# Mutating a minibinder against an EthD domain-containing protein

The target was an EthD domain-containing protein from an unclassified Microbacterium.

Target sequence: MAEQKRRGLLHVQMDIAPEHEDELNTWYWQEHLPERLAVPGFLSGRRFEIVDGGPPKYLAIYDLEDVSVLDSPEYQRLINPPDPRTKEIGRMLNTNIRRVYVEIPRLEA

Starting minibinder sequence: SALTEEEARERLSQYPDLAYLNKYMEKAVKVDPEKFFIIQEKLEAQLEGEEREIFRGLMAKMEEKAREYRAQRAAAGGGSSEEASQ

Predicted starting complex, target first:
């Protein structure tokens, strides 16, 4: 499979006290999601809440053109340092689990 | 058929998350037109159904303004601090 670009995945799980959930969800739409989508190579971003299994309650998944996007100046500027509101939200989180994956290639015939 | 801006705004109150996102987009048009276009393309691709139609209706006029602001910055030499920080 020469020259095939491998897609990346940024997987973020979050949990927060119930009294802060509205603020977390509002911040995601007001700032966090659009700021991530503005980064070249962030192809999409979706959020989910759990219906079965157990905490953490919230999951965000971002499709990446490839994992090197996370080393880009545009992305690094967002996280180093995070803006004041992002830092405030971060202090409110009970759980903040971040995983980076690369898509497993399709099997060859 | 496509929604007009007026029709889209009328329905927007039913989608608070989309309303918050729209406020971000309105600010981006003036502050960073390139960021506006990047986000617009990606959101339009991932939104579905009525939300996509509402989004498209809202973006049409902002898209025109974003092109105007981009053209103004290019004519003025394009020396904004945001470009320097990227």
């Amino acid at each position: 499979m020469a020259e095939q670009k491998r897609r990346g995945l940024l997987h973020v799980q979050m949990d927060i006290a119930p009294e802060h959930e509205d603020e977390l969800n509002t911040w995601y739409w007001q700032e966090h999601l659009p700021e991530r989508l503005a980064v070249p190579g962030f192809l999409s971003g979706r959020r989910f809440e759990i219906v079965d299994g157990g905490p953490p309650k919230y999951l965000a998944i971002y499709d990446l053109e490839d994992v090197s996007v996370l080393d880009s100046p545009e992305y690094q500027r967002l996280i180093n340092p995070p803006d004041p509101r992002t830092k405030e939200i971060g202090r409110m989180l009970n759980t903040n689990i971040r995983r980076v994956y690369v898509e497993i290639p399709r099997l060859e015939a | 058929s496509a929604l007009t801006e007026e029709e889209a705004r009328e329905r927007l109150s039913q989608y608070p998350d989309l309303a918050y996102l729209n406020k971000y987009m309105e600010k981006a048009v003036k502050v960073d037109p390139e960021k506006f276009f990047i986000i617009q393309e990606k959101l339009e691709a991932q939104l579905e159904g009525e939300e996509r139609e509402i989004f498209r209706g809202l973006m049409a006029k902002m898209e025109e303004k974003a092109r105007e602001y981009r053209a103004q910055r290019a004519a003025a030499g394009g020396g904004s601090s945001e470009e320097a920080s990227q």

All structures and binding effects were computed, not measured.

## Around the target's Trp29 and Pro34

Step 1 made the mutation Tyr20His in the binder's second helix, and the variant outperformed the starting design in silico. Tyrosine had rested against the target's Thr26, Trp29 and Gln30. Histidine kept those contacts and added a hydrogen bond to Thr26, suggesting that its smaller, nitrogen-bearing ring suited this partly polar patch. Nearby, binder Tyr24 gained contact with target Gln30, while binder Leu21 lost touch with Trp29. This design became the current lead.

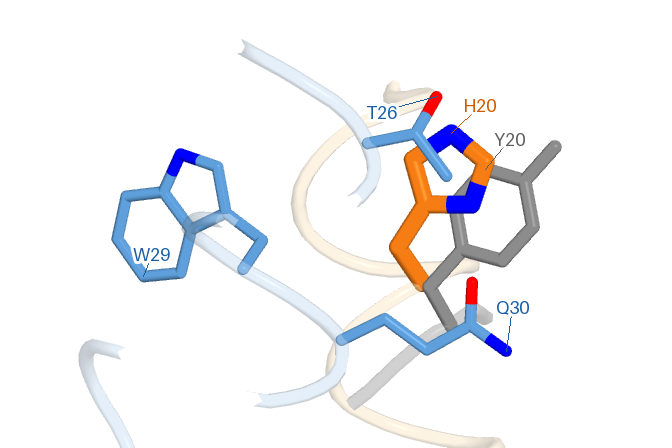
Tyr20His beside target Thr26, Trp29 and Gln30, with the old side chain in gray, the new one in orange and target residues in blue. Each close-up shows one of several predicted models, with close polar atoms joined by dashes; the description keeps to bonds found in a majority of the models.

Step 2 introduced Ile39Asp in the binder's third helix, for a large predicted loss. Isoleucine had covered the target's Pro34, Leu37 and Ala38, and the variant could not be placed reliably on the target. These nonpolar side chains probably offered a carboxylate nothing to replace the water it would shed on binding. Ile39 stayed.

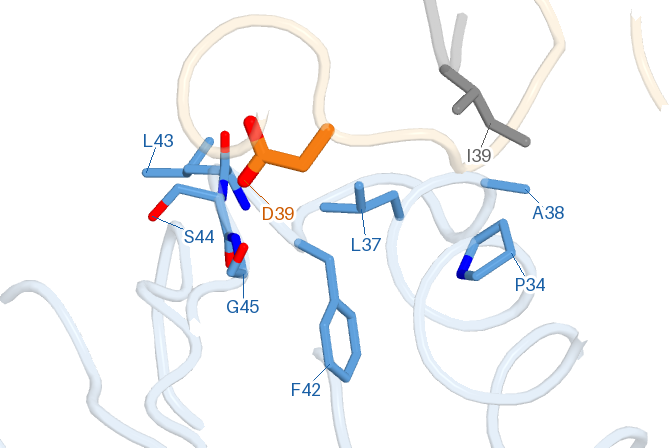
Ile39Asp, laid onto the earlier design's pose, near target Pro34, Leu37 and Ala38.

In step 3, Tyr24Leu was predicted to weaken binding severely. This second-helix tyrosine had lain across the target's Gln30, Pro34 and Glu35 and hydrogen-bonded to Glu35. No dependable binding mode emerged with leucine, which has neither a flat ring nor a hydroxyl. Either feature could have mattered, and the current lead kept its tyrosine.

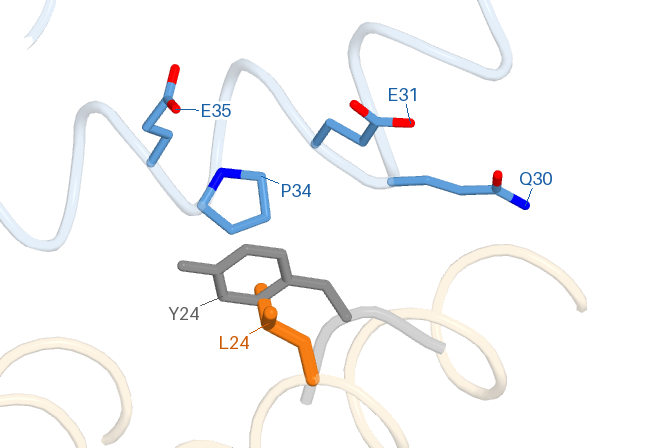
Tyr24Leu with target Gln30, Glu31, Pro34 and Glu35.

Step 4 combined Asp17Gln, Leu21Trp and Ile38Trp, and the design underperformed the current lead by a wide margin in silico. On the binder's second helix, Asp17 had hydrogen-bonded to target Trp29 and Leu21 had touched Pro34; on its third, Ile38 had met target Ala38. The variant's placement was uncertain. The bulky tryptophans may have crowded the interface, but no mutation could be blamed individually, and all were dropped.

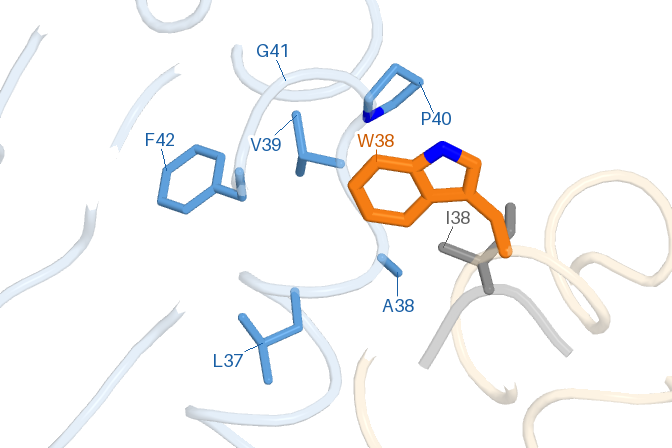
Ile38Trp beside the target stretch from Leu37 to Phe42.

## Target Leu37 and the loop beyond it

Step 5, Leu43Trp in the binder's third helix, brought a large predicted loss. Leucine had contacted target Leu37. Tryptophan retained that contact and reached the target's Trp29 and Leu33 as well, while binder Gln46 picked up contact with target Ser44. The added contacts did not explain the result, a reminder that touching more of a target need not mean fitting it better. The binder kept its leucine.

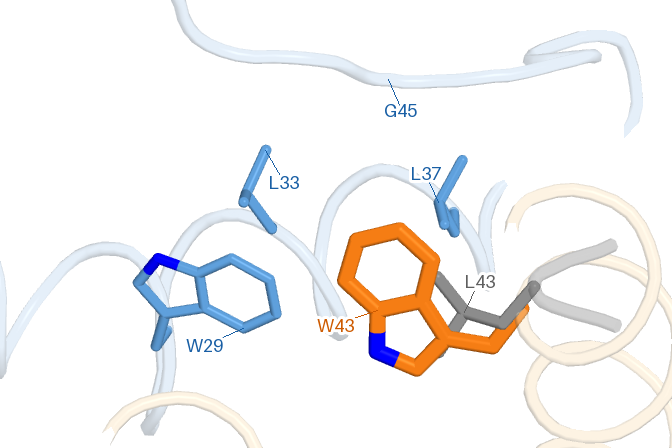
Binder Leu43Trp among target Trp29, Leu33, Leu37 and Gly45.

Lys42Arg, in step 6, was predicted to weaken binding greatly. From the third helix, lysine had leaned on the target's Leu37 and Phe42 and hydrogen-bonded to the backbone of target Leu37, Val39 and Phe42, where a helix gives way to a loop. Arginine preserved the charge but yielded no trustworthy complex. Backbone carbonyls at a helix end can surround a compact ammonium group, and arginine's broad, flat tip may not have fitted that arrangement. Lys42 was retained.

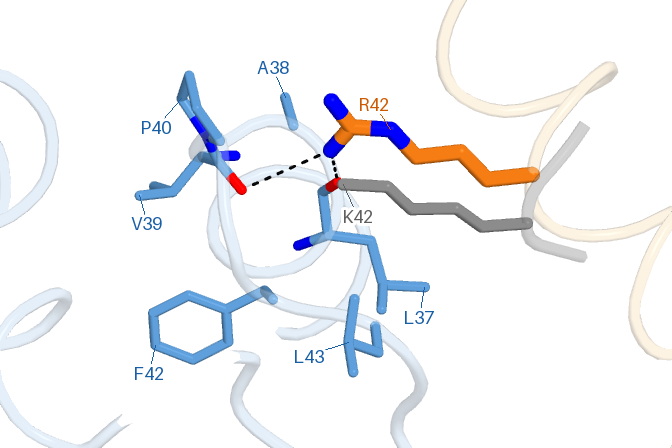
Lys42Arg with target Leu37, Val39, Phe42 and their neighbors.

## Along the target from Thr26 to Ala38

Step 7 brought together His20Asn, Tyr24Phe and Ile39Tyr, and the predicted loss was large. The model could not settle on how this variant bound. Asparagine removed the ring that had lain against target Trp29, phenylalanine lacked a hydroxyl to offer target Glu35, and tyrosine added bulk where isoleucine had met target Pro34, Leu37 and Ala38. Any of these might have contributed, and none was carried forward.

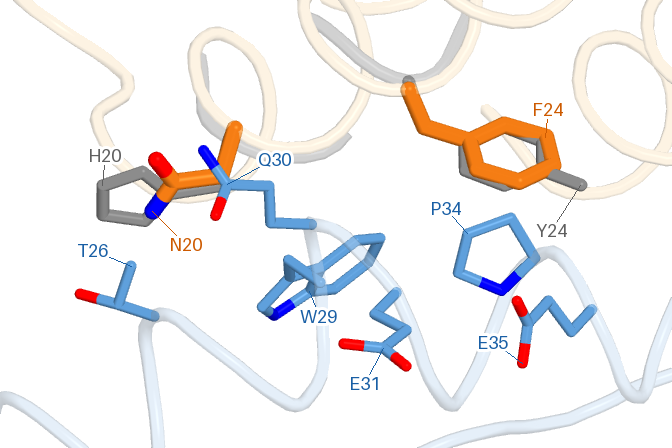
Tyr24Phe and His20Asn near target Thr26, Trp29, Gln30, Pro34 and Glu35.

In step 8, Asp17Asn, Leu21Val and Leu43Met were together predicted to strengthen binding. Asparagine kept aspartate's contact and hydrogen bond with target Trp29, without the charge. Valine touched Trp29, whereas the leucine it replaced had touched target Pro34, and methionine took over the contact with target Leu37. Binder His20 also gained a hydrogen bond to target Gln30. This step alone could not apportion the credit, and all three mutations entered the current lead.

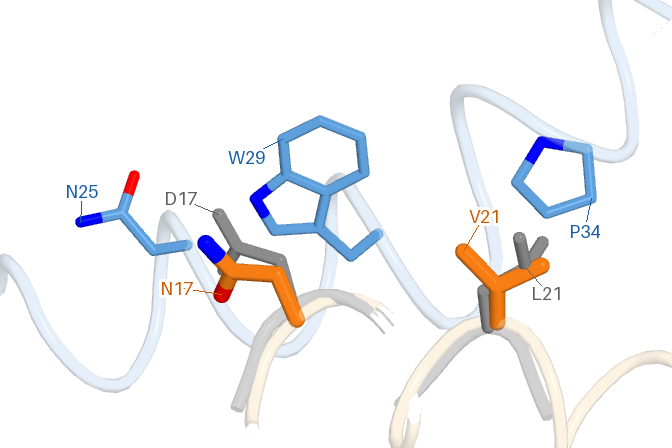
Asp17Asn and Leu21Val with target Asn25, Trp29 and Pro34.

Step 9 changed the second helix with Lys23Ala, Tyr24Leu and Lys27Asn, and the variant greatly underperformed in silico. Binder Lys23 had contacted target Gln30, Tyr24 had spanned Gln30, Pro34 and Glu35, and Lys27 had only grazed Glu31. The new complex was too uncertain to interpret. Tyr24Leu was a plausible cause, given step 3, although removing the lysines could also have mattered. The set was discarded.

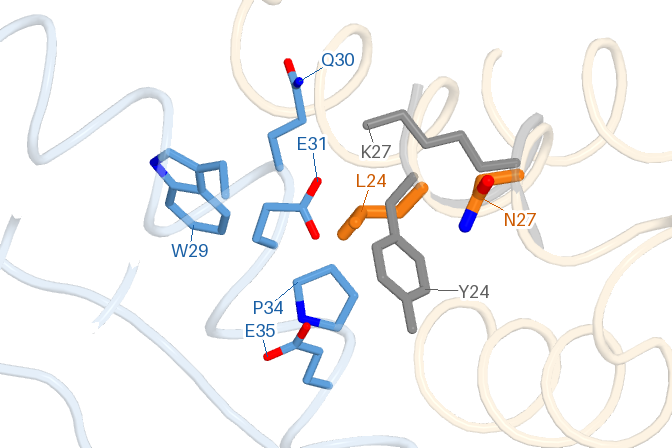
Tyr24Leu and Lys27Asn, laid onto the earlier design's pose, near target Gln30, Glu31, Pro34 and Glu35.

Step 10 made Asn17Val, Val21Met and Ile39Val, leaving predicted binding essentially unchanged. Binder positions 17 and 21 both still touched target Trp29, though valine could not supply asparagine's hydrogen bond. At binder position 39, valine met the target's Pro34, Leu37 and Ala38 just as isoleucine had. The mutations might each have been neutral or might have offset one another, and the current lead stood.

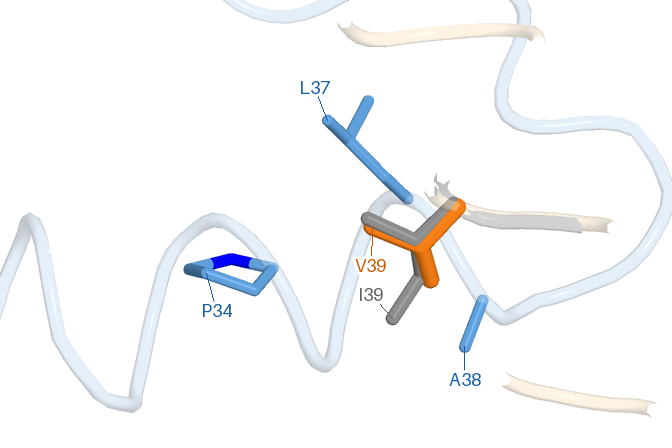
Ile39Val against target Pro34, Leu37 and Ala38.

Step 11 restored a starting residue through Asn17Asp, which was predicted to weaken binding. Both side chains touched and hydrogen-bonded to target Trp29, so the contacts did not distinguish them. Because they are nearly the same shape, the likelier explanation was the cost of partly burying a negative charge beside the indole ring. The reversal isolated one part of step 8 and supported keeping Asn17.

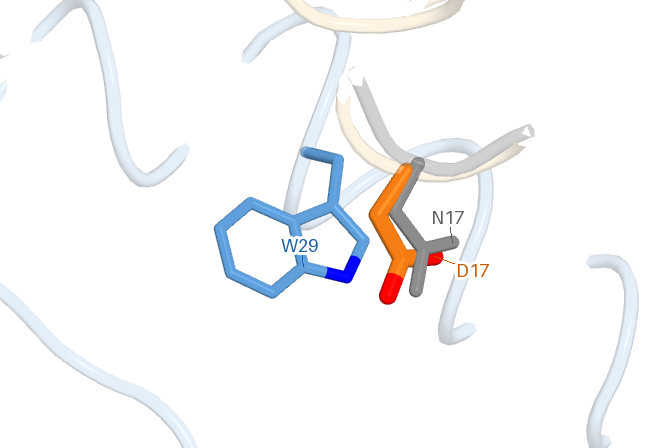
Asn17Asp next to target Trp29.

## The target strand at Gly45 and its surroundings

Step 12 combined Asn17Phe, Lys23His and Gln46Asp, for a steep predicted loss. Binder Asn17 had hydrogen-bonded to target Trp29, Lys23 had touched Gln30, and Gln46, on the third helix, had hydrogen-bonded to the backbone of target Gly45. No reliable arrangement was found for the variant. A bulky ring beside Trp29 or a short, charged side chain facing the strand could each have been costly, but their effects were not separable. None of the mutations was kept.

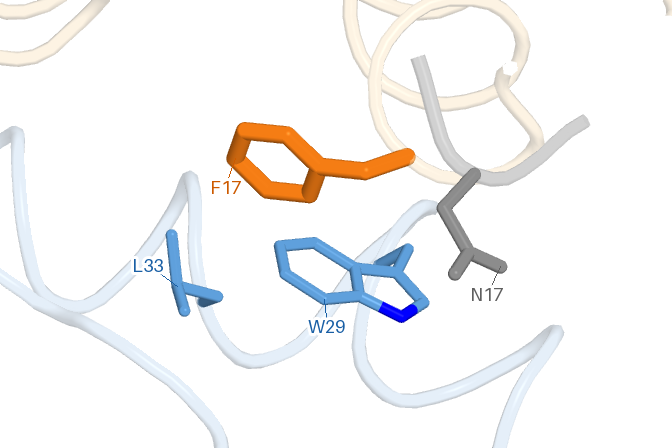
Asn17Phe, laid onto the earlier design's pose, beside target Trp29 and Leu33.

With Gln46Arg alone, the design in step 13 underperformed sharply in silico. Glutamine had reached the backbone of target Gly45, whereas the arginine variant had no well-defined position on the target. An amide can both donate and accept hydrogen bonds; arginine's side chain is longer, charged and only a donor, and may have been a poor match for the strand. Gln46 remained.

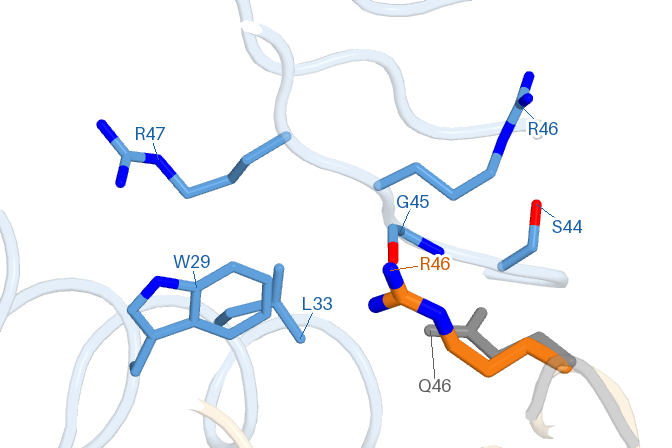
Binder Gln46Arg, laid onto the earlier design's pose, near target Ser44, Gly45, Arg46 and Arg47.

In step 14, Lys23Phe, Tyr24Gln and Lys42Asn were predicted to weaken binding drastically. The original residues had engaged, respectively, target Gln30, the surface around Pro34, and the backbone of Leu37, Val39 and Phe42. Their replacements' contacts could not be modelled with confidence. Losing the tyrosine ring and shortening the side chain that reached the loop were both plausible causes, though neither was isolated here. The current lead was unchanged.

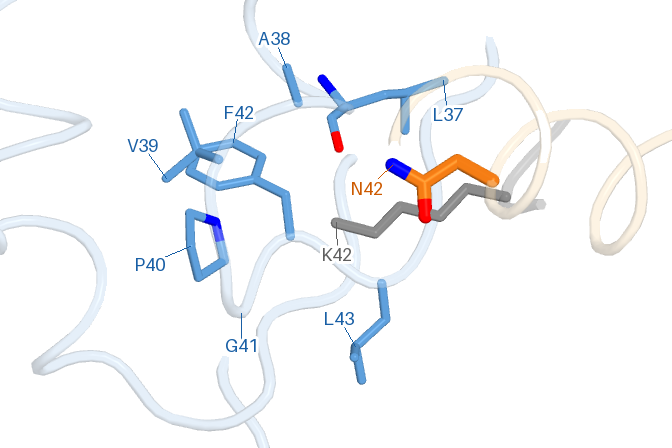
Lys42Asn beside the target segment from Leu37 to Leu43.

Step 15, Gln46Asn, produced a large predicted loss. Asparagine still hydrogen-bonded to the backbone of target Gly45 and added contact with Ser44, so the contacts did not account for the outcome. With a side chain one methylene shorter, the binder may have made that bond only with less favorable geometry. Glutamine was kept.

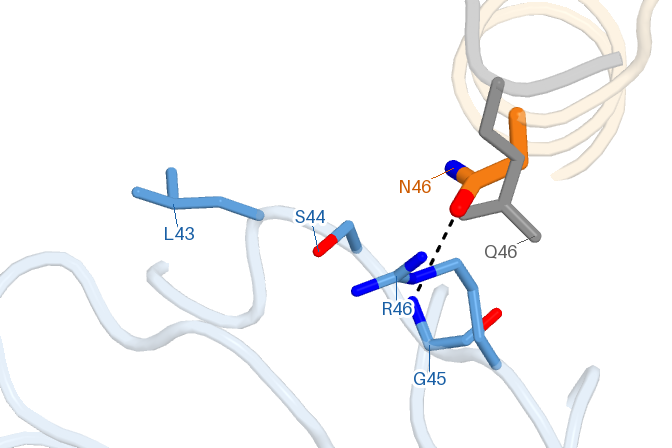
Binder Gln46Asn with target Leu43, Ser44, Gly45 and Arg46.

Gln46Leu followed in step 16 and heavily underperformed the current lead in silico. Leucine rested against target Ser44, but its hydrocarbon side chain could not hydrogen-bond to Gly45. Taken with arginine and asparagine, this suggested that the site favored a neutral polar group at glutamine's particular reach. The mutation was set aside.

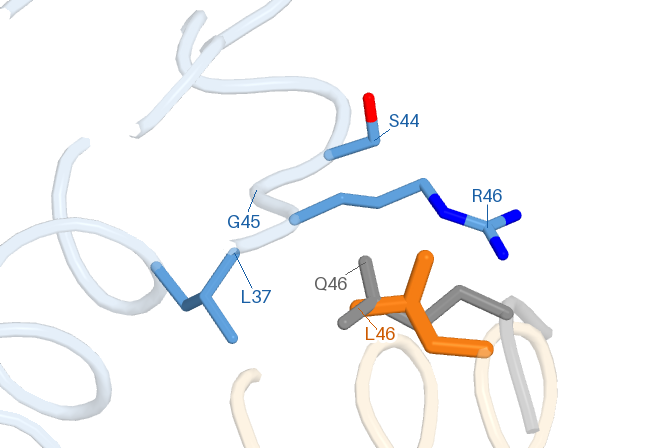
Binder Gln46Leu with target Leu37, Ser44, Gly45 and Arg46.

## The patch formed by target Pro34, Leu37 and Ala38

Step 17 made Ile39Val on its own, giving a predicted gain. One carbon smaller than isoleucine, valine kept contact with the target's Pro34 and Ala38 but no longer reached Leu37. A lost contact did not explain the gain, though less bulk may have let neighboring residues settle more comfortably. The result also suggested that the other mutations in step 10 had together masked a benefit. This variant became the current lead.

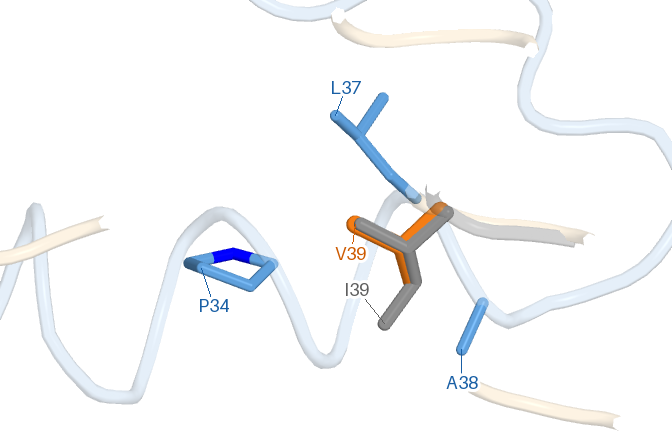
Binder Ile39Val facing target Pro34, Leu37 and Ala38.

## The interface as a whole

The design from step 17 was the best overall and far outperformed the start in silico, with a confidently modelled interface. It carried Asp17Asn, Tyr20His, Leu21Val, Ile39Val and Leu43Met.

Final sequence: SALTEEEARERLSQYPNLAHVNKYMEKAVKVDPEKFFIVQEKMEAQLEGEEREIFRGLMAKMEEKAREYRAQRAAAGGGSSEEASQ

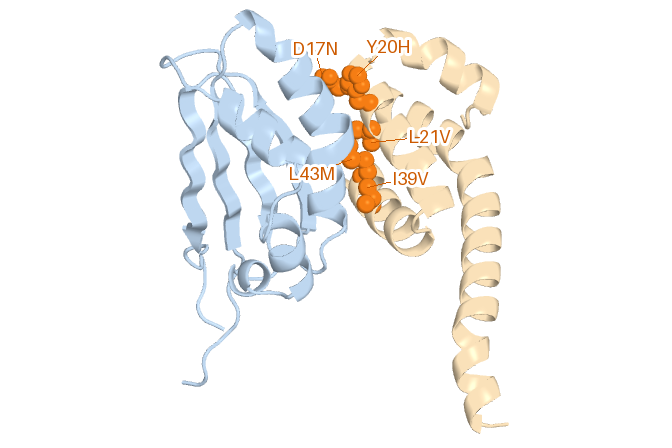
The final complex, with the target in pale blue, the binder in pale orange and side chains that differ from the start as orange spheres.

On the binder's second helix, the predictions favored modest side chains around target Trp29: neutral asparagine over aspartate at position 17, and histidine at 20, within hydrogen-bonding reach of target Thr26 and Gln30. They also favored tyrosine at 24, lying over target Pro34 and bonding to Glu35. Every design that replaced it suffered a large predicted loss, although only leucine was tested alone.

On the third helix, the predictions favored a small nonpolar residue at 39 against target Pro34 and Ala38, lysine at 42 for the backbone where the target's helix ends, and glutamine at 46 for the backbone of Gly45. Binder Val21 and Met43 supplied nonpolar contacts, but their individual value was never isolated. Neither was that of binder Lys23 against target Gln30, Ile38 against Ala38, or the salt bridge from Lys35 to target Glu35.

The changes to avoid, according to the predictions, were negative charge at binder position 39, tryptophan at 43, and even such conservative swaps as Lys42Arg and Gln46Asn. In these models, the target favored compact nonpolar side chains against its helix and polar groups of closely matched length and shape at its exposed backbone.